A lone tryptophan, set in a helix among nonpolar and basic side chains, marked the binding site on the target, an antibiotic biosynthesis monooxygenase from Flavobacteriales.

Target sequence: MLDALIVRVVRLTFSPDKVAAFDALYGRFESRIQAQPGCRMVRAMKVSDHPCQRATLSFWETQEDLDTYRKSALFAEVWPAAKALFAAPPEAQSYELNGDVPGAIFGA

Starting minibinder, 89 residues: SIRDELRGKSFGAQMLIIIRRLGDALDAAGVSSRQSQRFFDDFEIIFSELDDDTVSDEELIEAAAEVVDRLEAAGFDPELIRRLRRILR

The two are predicted to dock like this:
Amino acid sequence: MLDALIVRVVRLTFSPDKVAAFDALYGRFESRIQAQPGCRMVRAMKVSDHPCQRATLSFWETQEDLDTYRKSALFAEVWPAAKALFAAPPEAQSYELNGDVPGAIFGA
Amino acid sequence: SIRDELRGKSFGAQMLIIIRRLGDALDAAGVSSRQSQRFFDDFEIIFSELDDDTVSDEELIEAAAEVVDRLEAAGFDPELIRRLRRILR
Repeated sequence: MLDALIVRVVRLTFSPDKVAAFDALYGRFESRIQAQPGCRMVRAMKVSDHPCQRATLSFWETQEDLDTYRKSALFAEVWPAAKALFAAPPEAQSYELNGDVPGAIFGA
Repeated sequence: SIRDELRGKSFGAQMLIIIRRLGDALDAAGVSSRQSQRFFDDFEIIFSELDDDTVSDEELIEAAAEVVDRLEAAGFDPELIRRLRRILR
């Protein structure tokens, strides 16, 4: 039986002078994160009415794929750089998606 | 020892050593997806509070021990908890 697709949302809070640095950092790493085994999509999002907050949305084929990324050299490069910009600890949740991801909605 | 492995390394390299040592032990114990998620989330929360520029090797070990303490409080298998603590000494 196949496992459900994993959806992960990470919410990040920055001081006003650090949020642009995060956007630049994310822009430098997005394609490399997207290339990780089992990563179907990764995007950064602004949080409505909260200009110093961001969220990342990512889709993973399995929990094992997400765990492997979180033990990867890439993660060890990206996450400390992002962490240096945080104003508060990250808030994150993962979800098991019920059903298929509509490709047309995400611009496939 | 894990302390010898950490000596002289950047924060990212030290973090990678610790997360792999603990994460691999969890994998070997066959923990559930939910338990694995809990470990990585707690790890990130605890380590996000460390100052990369000033954190000592002992403070890194203490942070890792705090992660293990959270797993124990969450009801992880006592044998696994003992193994994780042995990694950290």

All structures and binding changes came from a computational assessment of predicted interfaces, not from measurement.

That tryptophan, W79, formed a hydrophobic patch with F75, A76 and P80, flanked by the target's R70, K71 and K83. The binder covered this surface with helices 2 and 3 and a loop. Each step altered the best design so far, called the reference.

## Step 1: G12N

Predicted affinity increased with G12N in helix 2. The glycine had only grazed target A76 and P80, whereas asparagine rested against both and hydrogen-bonded to the A76 backbone, apparently filling unused space. This variant became the reference.

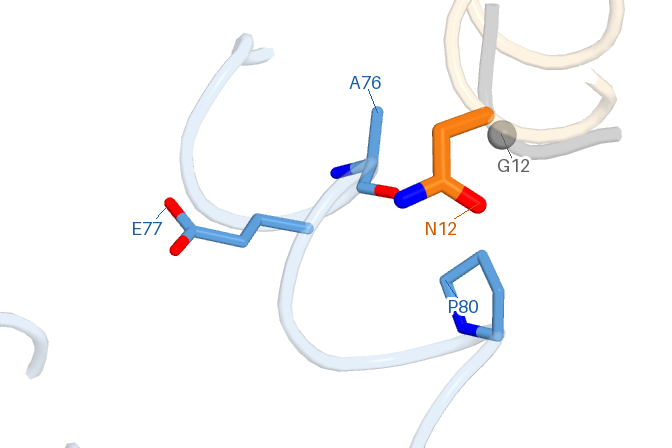
G12N beside target A76, E77 and P80, with the old side chain gray, the new one orange and target residues blue. Only one of the repeated predictions is pictured each time, with dashes for its possible hydrogen bonds; the discussion ignores those that don't recur across predictions.

## Step 2: L16P+Q37S

Computed binding went down sharply with L16P+Q37S, which was discarded. Binder position 16 lost contact with target A73, and position 37 lost its hydrogen bond to target S94. Proline may have distorted helix 2, since the binder's N12 and M15 also lost contacts.

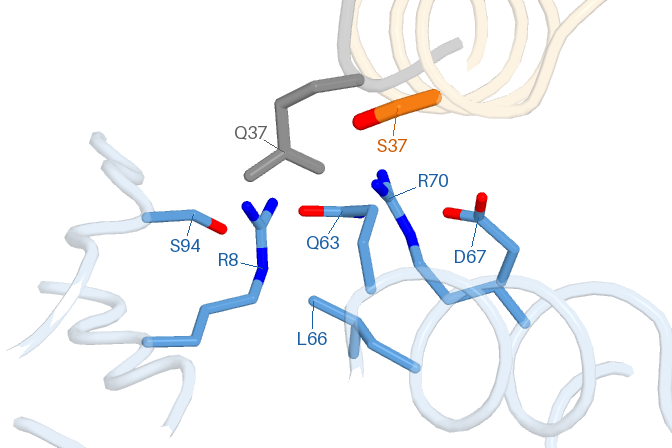
Q37S near target R8, Q63, D67, R70 and S94.

## Step 3: R20Q+S48A

R20Q+S48A scored about level with the reference, which was retained. Glutamine preserved the arginine's hydrogen bond to the target's K71 backbone, suggesting that this bond needed no positive charge. Alanine settled against target K83, while binder N12 lost its hydrogen bond.

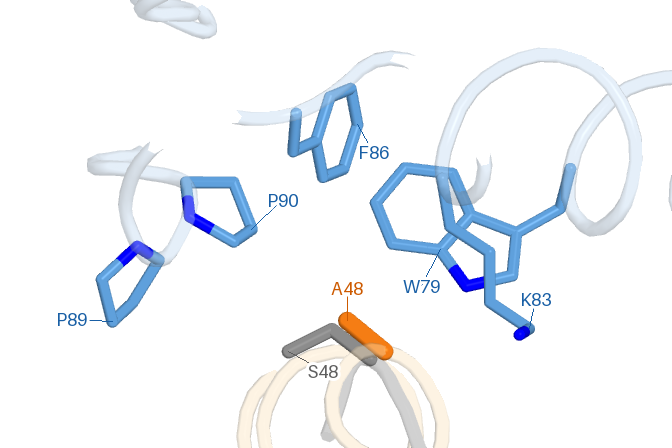
S48A with target W79, K83, F86, P89 and P90.

## Step 4: M15Y+Q37N

The predicted effect of M15Y+Q37N was positive, and both substitutions were carried forward. Tyrosine, like methionine, covered target F75, A76 and W79, bringing a ring to an aromatic patch. In helix 3, the shorter amide exchanged a hydrogen bond to target S94 for bonds to Q63 and R70. Either change could have supplied the gain.

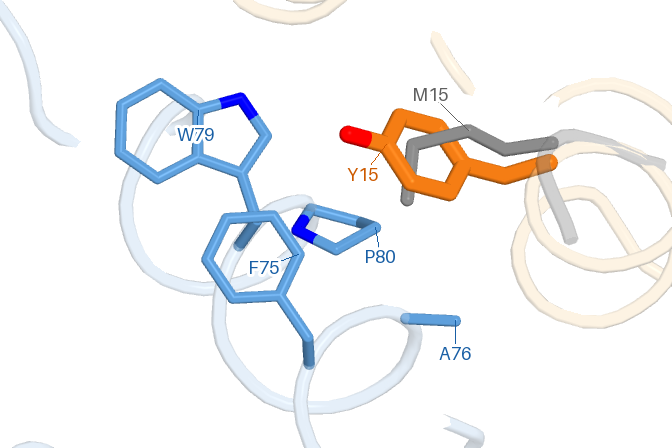
M15Y against target F75, A76, W79 and P80.

## Step 5: G23K+F40E

G23K+F40E scored far below the reference and was dropped. No reliable binding mode emerged, leaving the new contacts unknown. Binder F40 had lain across target D67, R70 and K71, and G23 had just reached K71. Plausibly, the pair sacrificed the ring's packing while placing glutamate near an acid and lysine near a base.

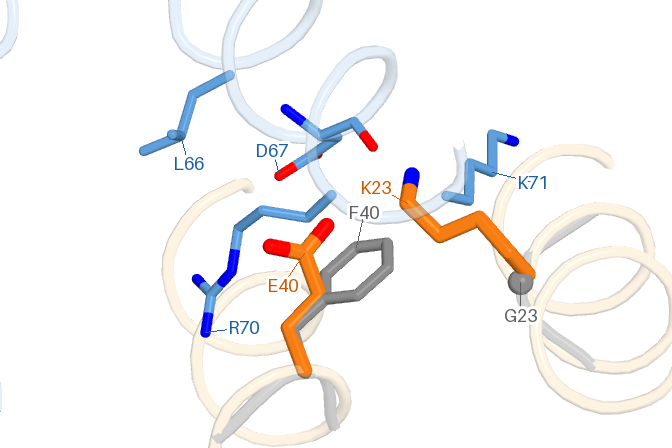
G23K+F40E overlaid on the reference pose, with target L66, D67, R70 and K71.

## Step 6: F40M+L50W

F40M+L50W was expected to hurt binding greatly and was not kept. The complex could not be modelled with confidence. Flexible methionine may have replaced the flat ring poorly, or tryptophan may have disturbed the loop where the binder's L50 backbone had bonded to target K83.

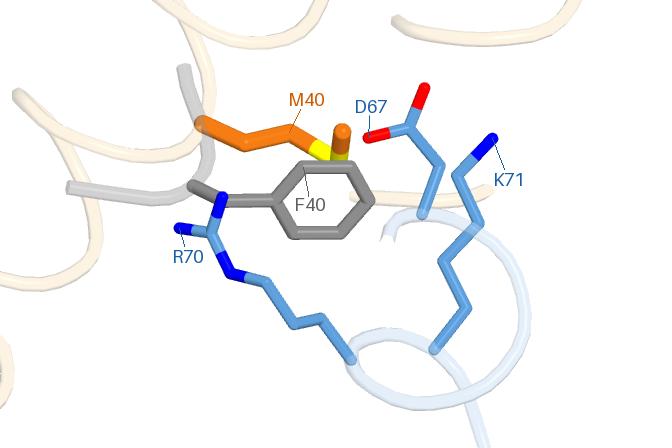
F40M beside target D67, R70 and K71.

## Step 7: F47Y+S48Y

With F47Y+S48Y, predicted affinity decreased steeply, so the reference stood. Binder F47 had brushed target K83, and S48 had sat against it. The variant's placement was uncertain, so crowding by the tyrosines at this end of helix 3 remained a conjecture.

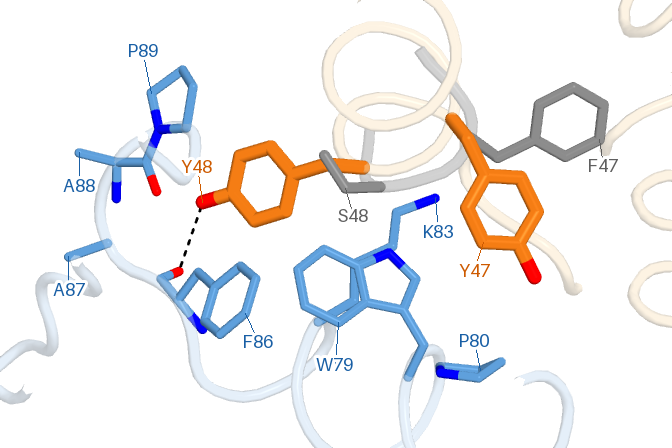
F47Y+S48Y near target W79, P80, K83, F86 and P89.

## Step 8: N37Q+E44D

N37Q+E44D had a strongly negative predicted effect and was set aside. The restored glutamine bonded to target Q63 and S94 but not R70. Aspartate kept the salt bridge to R70 and the contacts with target F75 and W79, but lost a backbone hydrogen bond with W79. Shorter reach may have mattered, although the contacts did not fully explain so large a drop.

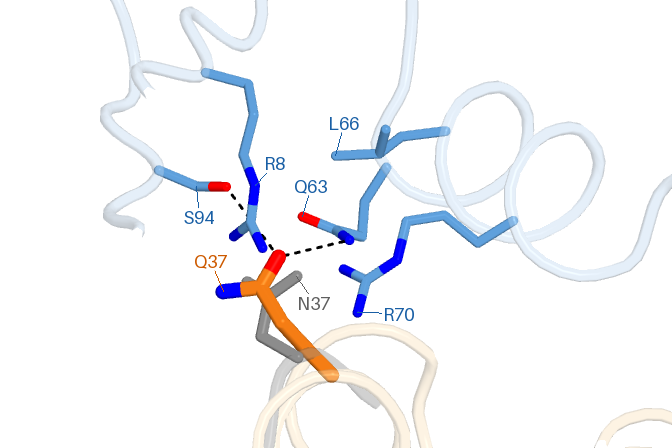
N37Q with target R8, Q63, L66, R70 and S94.

## Step 9: I45L+D52N

Computed binding went up with I45L+D52N, making it the new reference. Leucine extended the isoleucine's contact with target P90 to P89. In the binder's loop, asparagine replaced a salt bridge to target K83 with hydrogen bonds to K83 and the P80 backbone. An amide can donate to a backbone carbonyl as a carboxylate cannot, but neither substitution was tested alone.

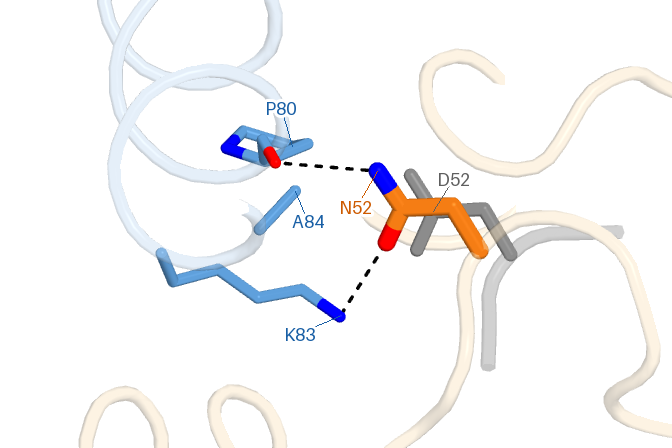
D52N beside target P80, K83 and A84.

## Step 10: D27R+F40E

Predicted affinity decreased greatly for D27R+F40E, and the reference was unchanged. No dependable arrangement of the complex was found. Binder D27 had formed a salt bridge with target K71, so arginine probably introduced repulsion just where the F40 ring was also being removed.

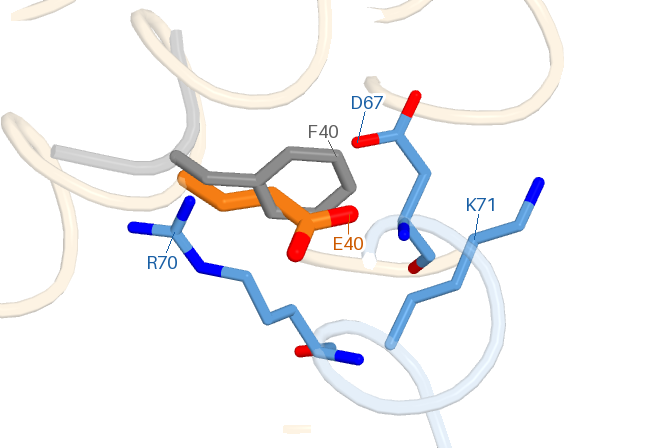
F40E superimposed on the reference pose, with target D67, R70 and K71.

## Step 11: F11W+E44H

F11W+E44H scored well below the reference and was rejected. Tryptophan retained the phenylalanine's contacts with target P80 and K83. Histidine still touched target F75 and W79 but lacked the salt bridge to R70, and binder Y15 drew away from F75 and P80. Lost charge pairing and looser packing were both plausible causes.

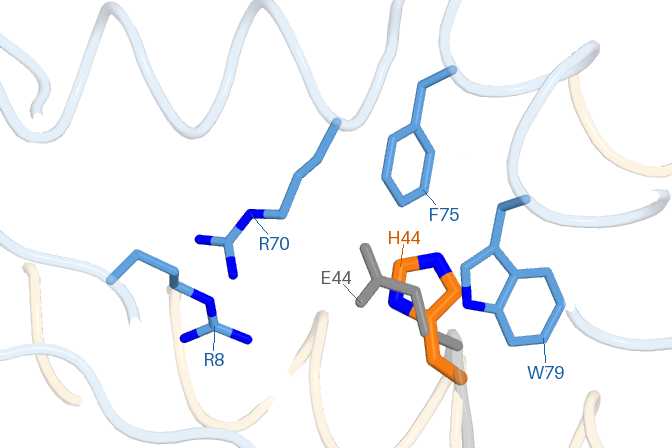
E44H among target R8, R70, F75 and W79.

## Step 12: D27S+L50F

The predicted effect of D27S+L50F was heavily negative, and neither substitution was kept. Serine gave up the salt bridge to target K71 and found no lasting partner, while position 50 kept its backbone bond to target K83. Binder S36, N37 and E44 also lost hydrogen bonds, suggesting a wider shift.

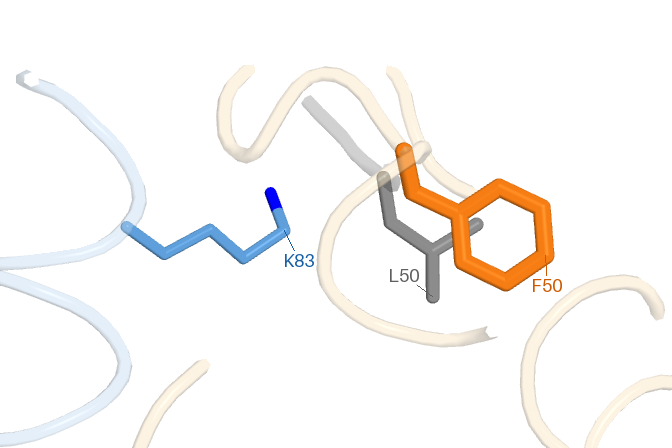
L50F next to target K83.

## Step 13: Y15Q+R20I

Computed binding went far down with Y15Q+R20I, leaving the reference in place. The variant could not be positioned reliably. Glutamine removed the ring that had covered the target's hydrophobic patch, and the isoleucine side chain could not donate a hydrogen bond to the target's K71 backbone. Either loss might have been responsible.

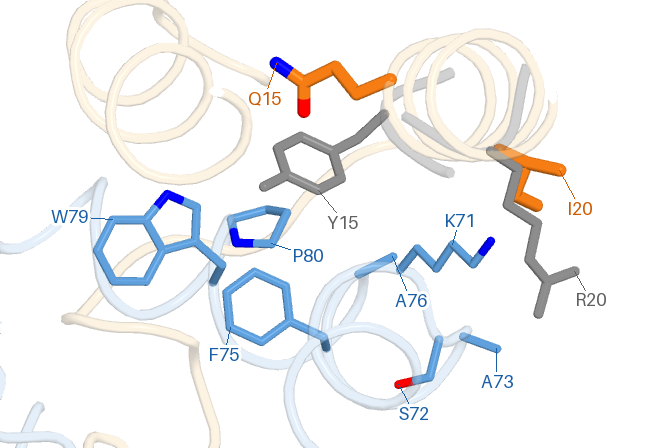
Y15Q+R20I overlaid on the reference pose, with target K71, F75, A76, W79 and P80.

## Step 14: F40V+L50F

F40V+L50F was expected to hurt severely and was discarded. Its binding geometry remained unresolved. Small, branched valine probably could not span target D67, R70 and K71 as phenylalanine had, though L50F, in the loop by target K83, had also accompanied the decline in step 12.

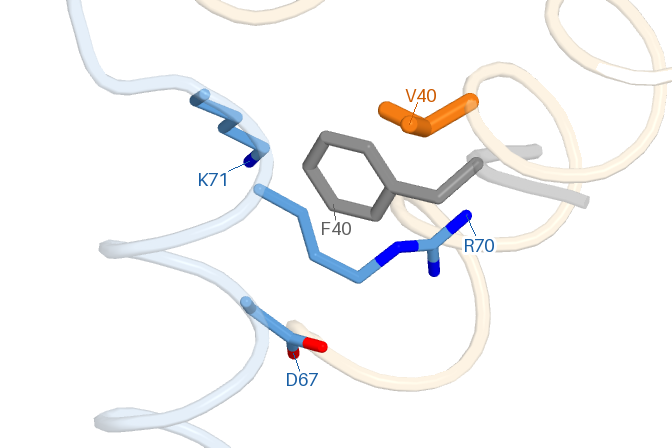
F40V facing target D67, R70 and K71.

## Step 15: S36Y+F40W

S36Y+F40W brought a large decrease in predicted affinity and was not adopted. Tyrosine touched target D67 without the serine's hydrogen bond, and tryptophan reached target R70 and K71 but no longer D67. Binder E44 gained a salt bridge to target R8, yet both E44 and L45 lost other contacts, as though the added bulk had displaced helix 3.

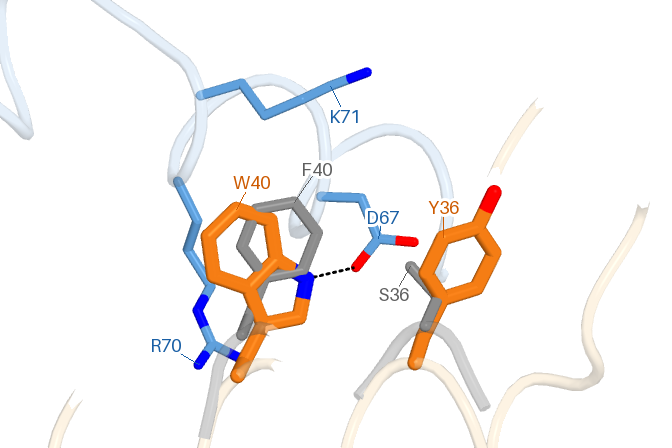
S36Y+F40W with target D67, R70 and K71.

## Step 16: S48M

S48M left computed binding essentially unchanged, and serine was retained. Methionine added a backbone hydrogen bond with target K83 and reached beyond it to F86 and P89, while binder N37 lost its bond to target R70. Broader contact thus brought no net benefit.

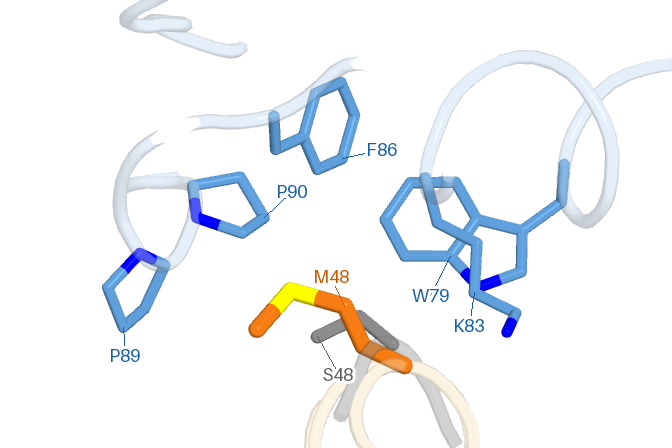
S48M near target W79, K83, F86, P89 and P90.

## The resulting design

The best design was that of step 9, which carried G12N+M15Y+Q37N+I45L+D52N and scored far above the start, with a confidently predicted interface.

Final sequence: SIRDELRGKSFNAQYLIIIRRLGDALDAAGVSSRQSNRFFDDFELIFSELDNDTVSDEELIEAAAEVVDRLEAAGFDPELIRRLRRILR

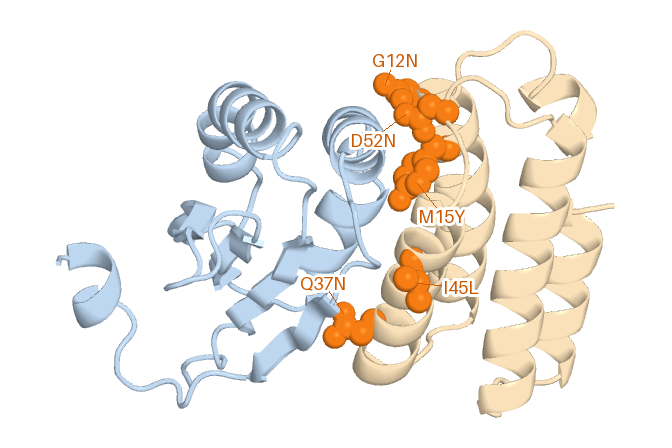
The final complex, with the target pale blue, the binder pale orange and side chains differing from the start as orange spheres.

The predictions favored a binder that covered the target's hydrophobic patch and its edges with F11, Y15 and L16, and met target P89 and P90 with L45. They favored acids opposite the basic residues: binder D24 and D27 for target K71, D41 for R8 and R70, and glutamate at 44 for R70. Asparagine suited binder positions 12, 37 and 52, although only the first was tested alone. Binder positions 20 and 36 were best served by hydrogen-bond donors, while 48 tolerated serine, alanine or methionine.

Phenylalanine appeared important at binder position 40, as every variant replacing it fared far worse, though each carried another substitution. With the same caveat, the predictions argued against proline in helix 2, bulkier aromatics at 11, 36, 47, 48 or 50, and removing or shortening the acids that faced the target's R70 and K71.